# Antibody recognition of a ribonuclease R winged-helix domain protein

The target was a ribonuclease R winged-helix domain-containing protein from Paraburkholderia: MKRDQDLLWGILAVLEASEKGDENDDSIAAALGKTHPDVSFEAIRHHLLLLDDRGLAVQHGAGNWRITDIGHNAVASNPAHVTHMHTRLNQ

The starting binder was an antibody Fv: VH: QVQLVQSGAEVKKPGASVKVSCKASGYTFTRYSIQWVRQAPGQGLEWMGEIFPEIDYAEYTENFKDRVTMTRDTSTSTVYMELSSLRSEDTAVYYCARPEREGGQVLPFAVWGQGTLVTVSS VL: DIQMTQSPSSLSASVGDRVTITCGASENIGDFLNWYQQKPGKAPKLLIYGADNLADGVPSRFSGSGSGTDFTLTISSLQPEDFATYYCQNGLLGYFTFGQGTKVEIK

Here is the predicted structure of the unmutated complex.
């Protein structure tokens, strides 16, 4: 499976928008279904592990994920990649 | 002490395959990816791909996807990189490496193996 | 793909000189820029991570700066053990990519 840059930014947007500070992987998949309707749950799981490898997200319990402080900084430094996603996710 | 120890140098003929091992110690093997980087004589560093031992998943760059296979053995904390259909331009030192994470800081290629020289000659 | 371009490709300097190496990224990578030192016959060694953080055991004469697309590695007073090749590397999303390297030689 190839890395999908748009999906990586989409996952970060979902995690950053979380009011609780973390999200269940089922909830992440449901939110991304609006913007990435053909992306499998397995692809989302793989991209979560790619984010973990960069220290941008971390698994917090079984199937729960949280954006890190480093992940917030990545988003803040790259608003064009993420601002579009936040608007779509809040619809 | 975190260590990555690689297998020894290899001499191969064009068309053969080579399998380089990278044995990890001093940490929980499945919690970190392992990267593979090569360096031809007098050349720079080229990232080849990575393996995620937890799920036995590997991803390769376009240049290598048709010829490289990365596998792991969790019982020995070892990853393997196999490169097939060797050519003379595959002569290089092959390194494994992993990231380090300390207190929320990311150290991307913090720990390197010693390198494995693979020489492909006719 | 994010391309990393270093300048210069090589330089000659004397012990005690201030040395500056630059690295440009083809896209905004924030501060996800790392620097490595490699001596002949040895594996690369991490010097700087996140643009400006010194790795453990790295002498304070090394410093990094920059963000976005333009980054600099500085050696404030070059020492004999600093003759090596230096690489920058993109650590943001996507594939890891390295600059082509900068060889620092004694004059």
């Amino acid at each position: 499976m190839k890395r999908d840059q748009d999906l990586l930014w989409g996952i970060l947007a979902v995690l950053e928008a979380s009011e609780k500070g973390d999200e269940n992987d089922d909830s992440i998949a449901a939110a991304l279904g609006k913007t990435h309707p053909d992306v499998s749950f397995e692809a989302i799981r793989h991209h979560l592990l790619l984010l973990d490898d960069r220290g941008l997200a971390v698994q917090h319990g079984a199937g729960n994920w949280r954006i890190t402080d480093i992940g917030h900084n990545a988003v803040a430094s790259n608003p064009a990649h993420v601002t579009h996603m936040h608007t779509r996710l809040n619809q | 002490q975190v260590q990555l120890v690689q297998s020894g140098a290899e001499v191969k003929k064009p068309g053969a395959s080579v399998k380089v091992s990278c044995k990890a110690s001093g940490y929980t093997f499945t919690r970190y990816s392992i990267q593979w980087v090569r360096q031809a004589p007098g050349q720079g560093l080229e990232w080849m791909g990575e393996i995620f031992p937890e799920i036995d998943y590997a991803e390769y760059t376009e240049n290598f996807k048709d010829r490289v296979t990365m596998t792991r053995d969790t019982s020995t904390s070892t990853v393997y990189m196999e490169l097939s259909s060797l050519r003379s331009e595959d002569t290089a030192v092959y390194y494994c490496a992993r990231p380090e994470r300390e207190g929320g800081q990311v150290l991307p290629f913090a720990v390197w193996g010693q390198g494995t020289l693979v020489t492909v000659s006719s | 793909d994010i391309q990393m371009t270093q300048s210069p490709s090589s330089l000659s300097a004397s012990v005690g000189d201030r040395v500056t190496i630059t690295c440009g990224a083809s896209e905004n990578i924030g501060d996800f820029l790392n620097w490595y030192q490699q001596k002949p016959g040895k594996a690369p060694k991490l010097l700087i991570y996140g643009a400006d953080n010194l790795a453990d055991g790295v002498p304070s004469r090394f410093s990094g700066s920059g963000s976005g697309t333009d980054f600099t590695l500085t050696i404030s007073s070059l020492q004999p053990e600093d003759f090596a090749t230096y690489y920058c590397q993109n650590g943001l999303l996507g594939y890891f990519t390295f600059g082509q390297g900068t060889k620092v030689e004694i004059k």

Residues are numbered sequentially along each chain, and binder residues are labelled heavy or light. All structures and binding outcomes described here were computed rather than measured.

The site was largely helical. The heavy chain met target His46, Leu49, Leu50, Asp52 and Asp53, and the N-terminal residues. The light chain covered target Arg54 and a hydrophobic surface formed by Leu8, Trp9, Leu56, Ile70 and Ala74. This design was the first baseline.

## 1. Heavy G104E/light L92I

Heavy Gly104 grazed target Ile70, and the backbone of light Leu92 hydrogen-bonded to target Arg54. The predicted binding call for the pair was a loss. The mutant had no reliable pose, so the effects of the added charge and the altered branching could not be separated.

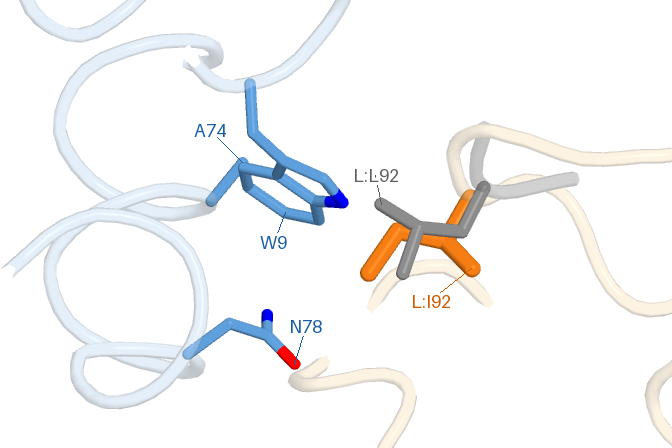
Light L92I near target Trp9, Ala74 and Asn78, with the old side chain gray, the new one orange and target residues blue. In every panel, a dashed line is a polar contact in that particular model; the text follows the consensus of the predictions, so the two can differ.

## 2. Light F96D

Light Phe96 lay against target Arg54. In brief, the prediction for F96D was much worse. No convincing complex emerged. Although aspartate can pair with arginine, the ring probably supplied a broad packing surface that a short carboxylate could not replace.

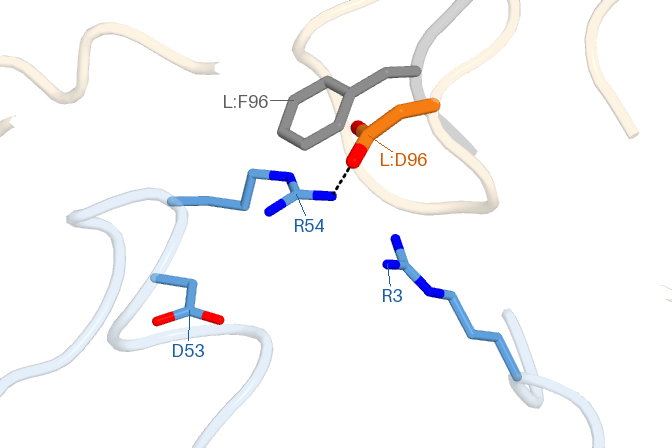
Light F96D with target Arg3, Asp53 and Arg54.

## 3. Heavy P99N

Heavy Pro99, in CDR-H3, made only slight contact with target Asp53. Relative to the baseline, predicted binding improved, and the mutation was kept.

Asn99 itself remained marginal, but salt bridges formed from heavy Arg31 to target Asp52 and from heavy Glu50 to target Arg54, while some contacts elsewhere lapsed. Removing proline's constraint may have let the loops settle differently around this charged patch.

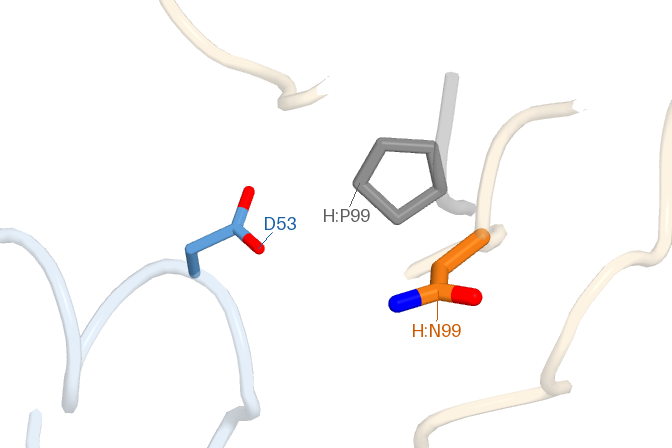
Heavy P99N beside target Asp53.

## 4. Heavy Q35T/light L93W

Heavy Gln35 had no lasting target contact. Light Leu93 nestled among target Leu8, Trp9, Leu51 and Leu56, its backbone bonded to Gln5. The computed call was a large loss, and the pose became uncertain. Tryptophan may have overfilled the hydrophobic pocket, although Q35T could also have contributed.

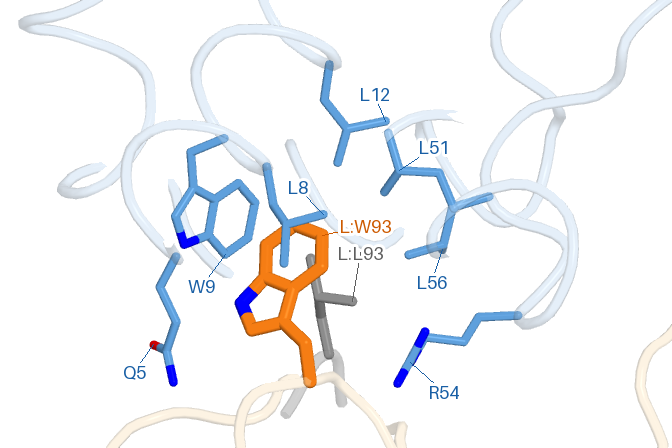
Light L93W among target Leu8, Trp9, Leu51, Leu56 and neighbours.

## 5. Heavy I55N

Heavy Ile55 rested on target His46 and Leu49. In a word, the prediction was better, and this mutant became the baseline.

Asn55 hydrogen-bonded to His46, suggesting that a polar partner suited the imidazole better than hydrocarbon alone. Heavy Asn99 also gained a hydrogen bond to target Asp53.

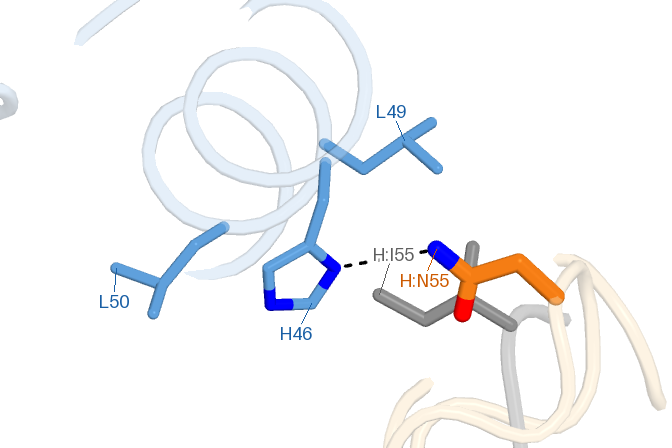
Heavy I55N with target His46, Leu49 and Leu50.

## 6. Light G30L

Light Gly30 brushed target Ser77. Against the baseline, modelled binding deteriorated sharply. With no dependable pose, the cause was unclear, but leucine may have crowded the target or disturbed a CDR-L1 conformation that needed glycine.

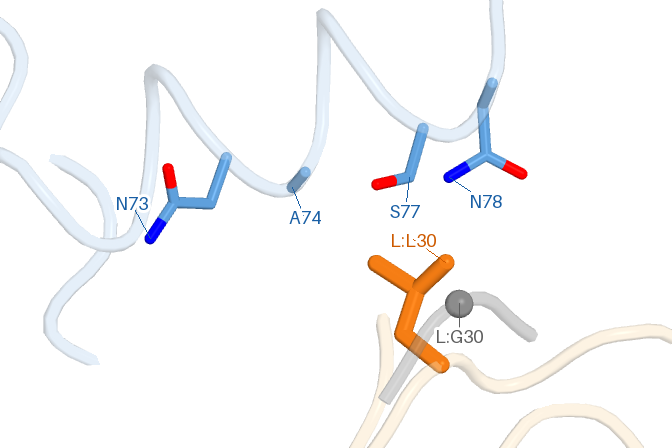
Light G30L near target Asn73, Ala74, Ser77 and Asn78.

## 7. Light N28V

Light Asn28 lay at the rim, just reaching target Ser77 and Asn78. The predicted call was essentially no change, and the baseline stood. Valine made the same glancing contacts, so the amide probably contributed little.

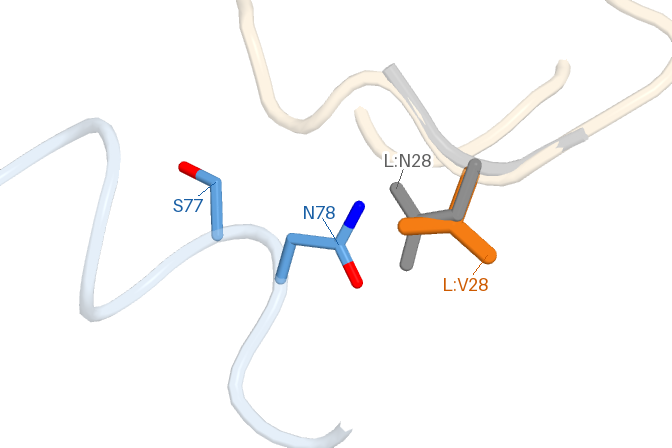
Light N28V beside target Ser77 and Asn78.

## 8. Heavy F52K/light L92R

Heavy Phe52 covered target His46, Leu50 and Asp53, while light Leu92 skimmed target Trp9, Ala74 and Asn78. Summed up, the prediction was far worse. The mutant could not be placed with confidence. Both mutations put positive charge beside partly hydrophobic surfaces, and either might have been responsible.

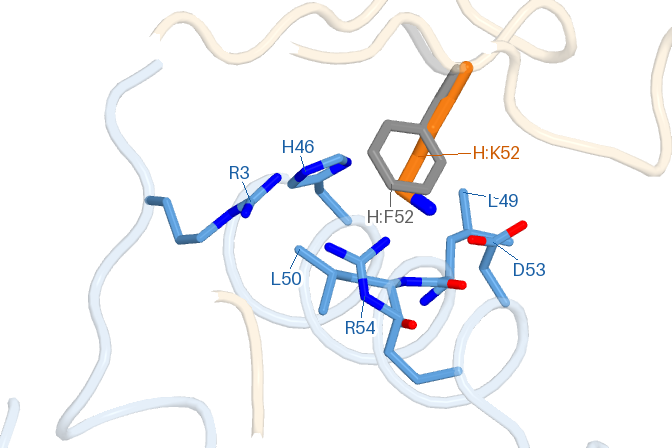
Heavy F52K, laid onto the earlier design's pose, near target His46, Leu49, Leu50 and Asp53.

## 9. Heavy S33F

Heavy Ser33 hydrogen-bonded to target Asp53 through both backbone and side chain. Compared with the baseline, predicted binding declined.

Phe33 lost those bonds and spread across target His46, Leu49, Leu50 and Asp53. Heavy Phe52 gave up its hold on His46, Leu50 and Asp53 and shifted to Leu49. The new ring apparently competed for surface that was already covered.

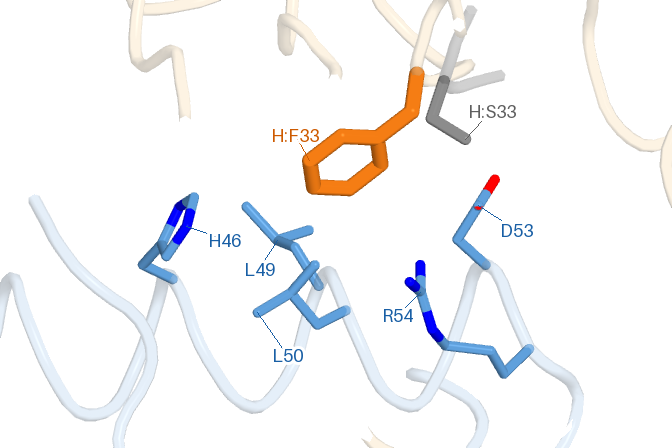
Heavy S33F with target His46, Leu49, Leu50, Asp53 and Arg54.

## 10. Heavy Y32H/light L92K

Heavy Tyr32 lightly touched target Asp53, and light Leu92 still bordered target Trp9, Ala74 and Asn78. The modelled call was a severe loss, with no credible pose. All three mutants altering light 92 had now fared poorly, hinting at a preference for leucine, but each carried a second mutation.

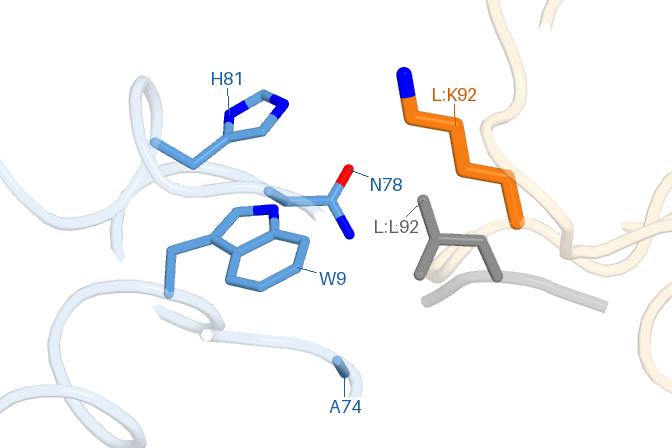
Light L92K near target Trp9, Ala74, Asn78 and His81.

## 11. Heavy R101S

Heavy Arg101 formed a salt bridge with target Asp53. Put briefly, the prediction was much worse. No well-defined complex remained. Serine has neither arginine's reach nor its charge, and this acidic patch probably called for both.

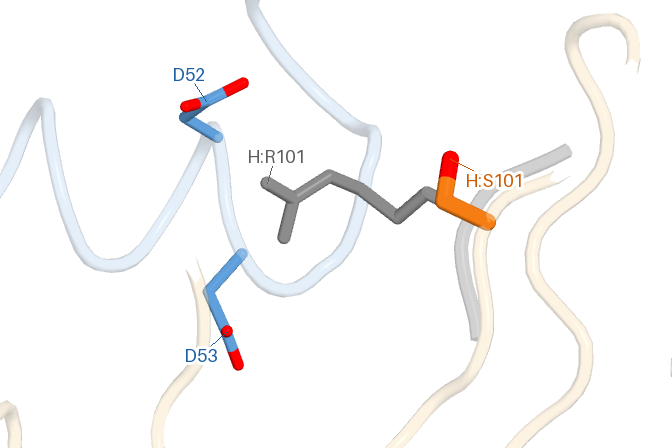
Heavy R101S, laid onto the earlier design's pose, with target Asp52 and Asp53.

## 12. Heavy S33A/Y57I

Heavy Ser33 still bonded to target Asp53. Heavy Tyr57 lay on target Met1 and His46 and hydrogen-bonded to the Arg3 backbone. Relative to the baseline, computed binding improved, and both mutations were carried forward.

Ala33 retained the backbone bond to Asp53, and Ile57 retained the packing, so the two hydroxyls seemed dispensable. Heavy Asn99 gained a bond to the Asp53 backbone, and heavy Glu59 regained a salt bridge to target Arg3. Neither mutation could be credited alone.

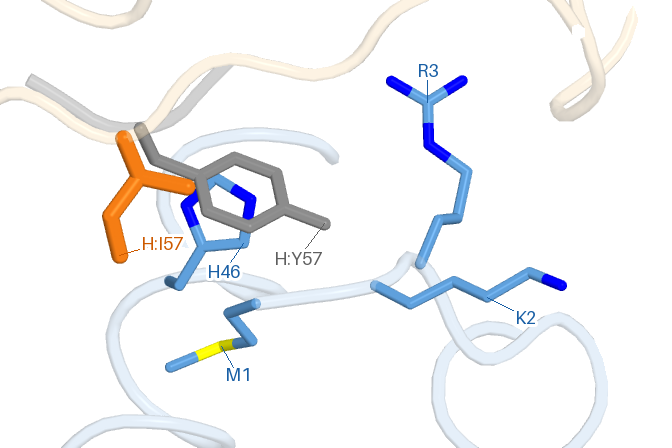
Heavy Y57I with target Met1, Lys2, Arg3 and His46.

## 13. Heavy A33V

Heavy Ala33 held target Asp53 through its backbone. The predicted call for A33V was a loss. Valine kept that bond and added packing against Asp53, but the salt bridge from heavy Arg101 to Asp53 disappeared. In this setting, the extra bulk may have disturbed the charge pair.

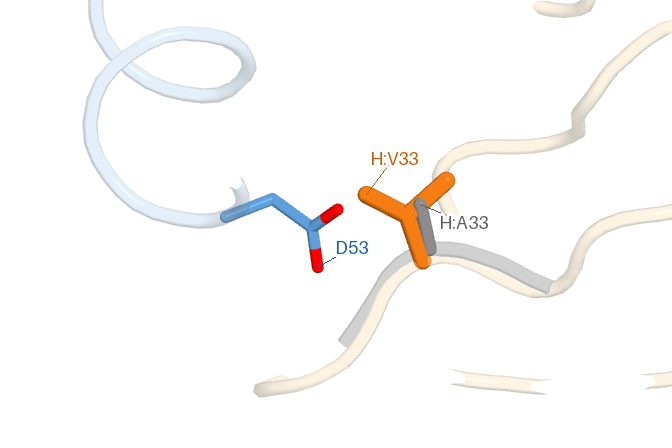
Heavy A33V beside target Asp53.

## 14. Light L93S

Light Leu93 sat against target Leu8, Trp9 and Leu56. Summed up, the prediction was far worse.

Serine only grazed target Gln5 and Arg54. Contacts from light Asp31 and Phe32 to target Asn73 also vanished, as did the bond from heavy Ala33 to target Asp53. Leucine's fit in the pocket evidently helped to seat the whole Fv.

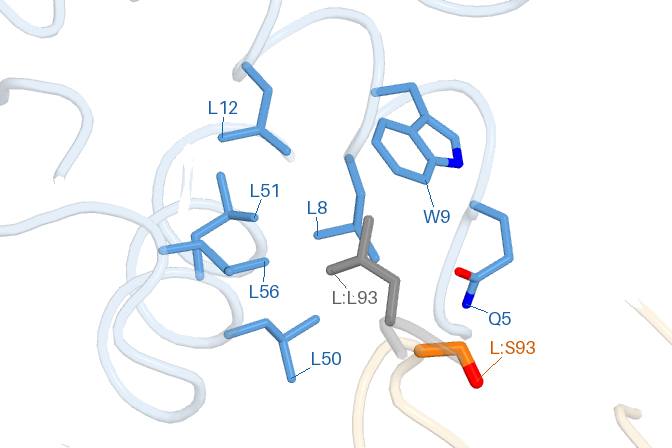
Light L93S among target Leu8, Trp9, Leu56 and neighbours.

## 15. Heavy R31D/N55T/light G94I

Heavy Arg31 now barely reached target Asp53, heavy Asn55 hydrogen-bonded to target His46, and the light Gly94 backbone bonded to target Arg3. Against the baseline, predicted binding improved, and all three mutations were kept.

Asp31 stayed peripheral, while Thr55 both bonded to and packed against His46. Ile94 exchanged the backbone bond for packing on target Gln5 and Leu8. Heavy Glu50 lost its salt bridge to Arg3, and heavy Glu59 gained a hydrogen bond to His46. The added nonpolar contact plausibly helped, though no mutation was tested separately.

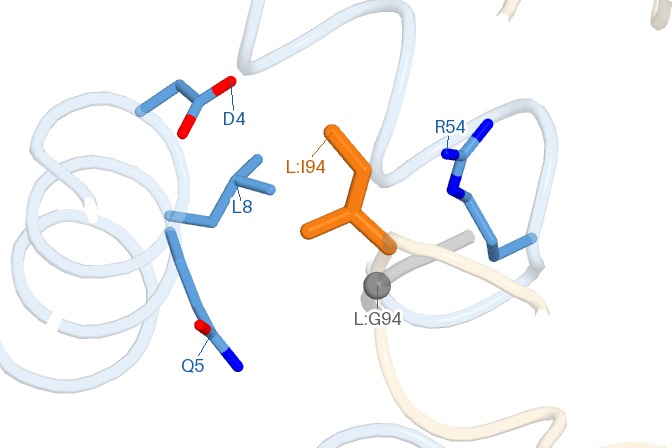
Light G94I with target Asp4, Gln5, Leu8 and Arg54.

## 16. Heavy A33V

In the new baseline, heavy Ala33 still made its backbone bond to target Asp53. The computed call this time was about neutral, and alanine stayed.

Valine again added packing on Asp53, while heavy Phe52 traded contact with Asp53 for target His46. Heavy Arg101, which paired with target Asp52 in this baseline, kept its salt bridge, perhaps explaining why valine was now tolerated.

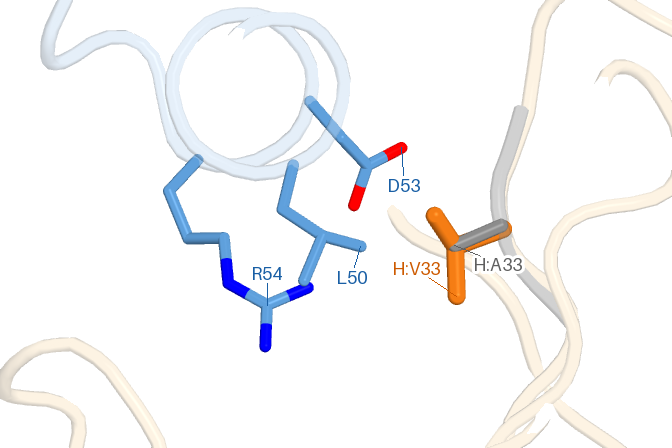
Heavy A33V with target Leu50, Asp53 and Arg54.

## What the predictions favor

The best design was mutant 15, carrying heavy R31D/S33A/I55T/Y57I/P99N and light G94I. Its modelled interface was confident, and its predicted binding was far better than that of the starting Fv.

Its sequence was: VH: QVQLVQSGAEVKKPGASVKVSCKASGYTFTDYAIQWVRQAPGQGLEWMGEIFPETDIAEYTENFKDRVTMTRDTSTSTVYMELSSLRSEDTAVYYCARNEREGGQVLPFAVWGQGTLVTVSS VL: DIQMTQSPSSLSASVGDRVTITCGASENIGDFLNWYQQKPGKAPKLLIYGADNLADGVPSRFSGSGSGTDFTLTISSLQPEDFATYYCQNGLLIYFTFGQGTKVEIK

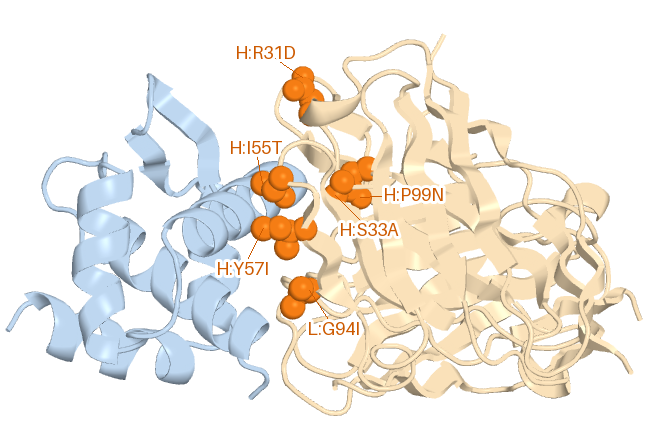
The final complex, with the target pale blue, the binder pale orange and side chains that differ from the start as orange spheres.

On the light chain, the predictions favor leucine at 93 against target Leu8 and Trp9, and an aromatic ring at 96 against target Arg54. Light Phe32, Leu92 and Ile94 extended the hydrophobic cover, although their individual contributions were not isolated.

On the heavy chain, they favor arginine at 101 for target Asp52 and Asp53, asparagine at 99 beside Asp53, and a small residue at 33 whose backbone can bond to that aspartate. Target His46 was best served by a compact hydrogen-bonding side chain at heavy 55, with heavy Ile57 alongside and heavy Phe52 covering target Leu49.

The predictions argue against removing the charge at heavy 101, placing small polar or acidic residues at light 93 or 96, and adding a large side chain at heavy 33 or light 30. Tryptophan at light 93 and positive charge at heavy 52 or light 92 also appear unfavorable, on the weaker evidence of double mutants.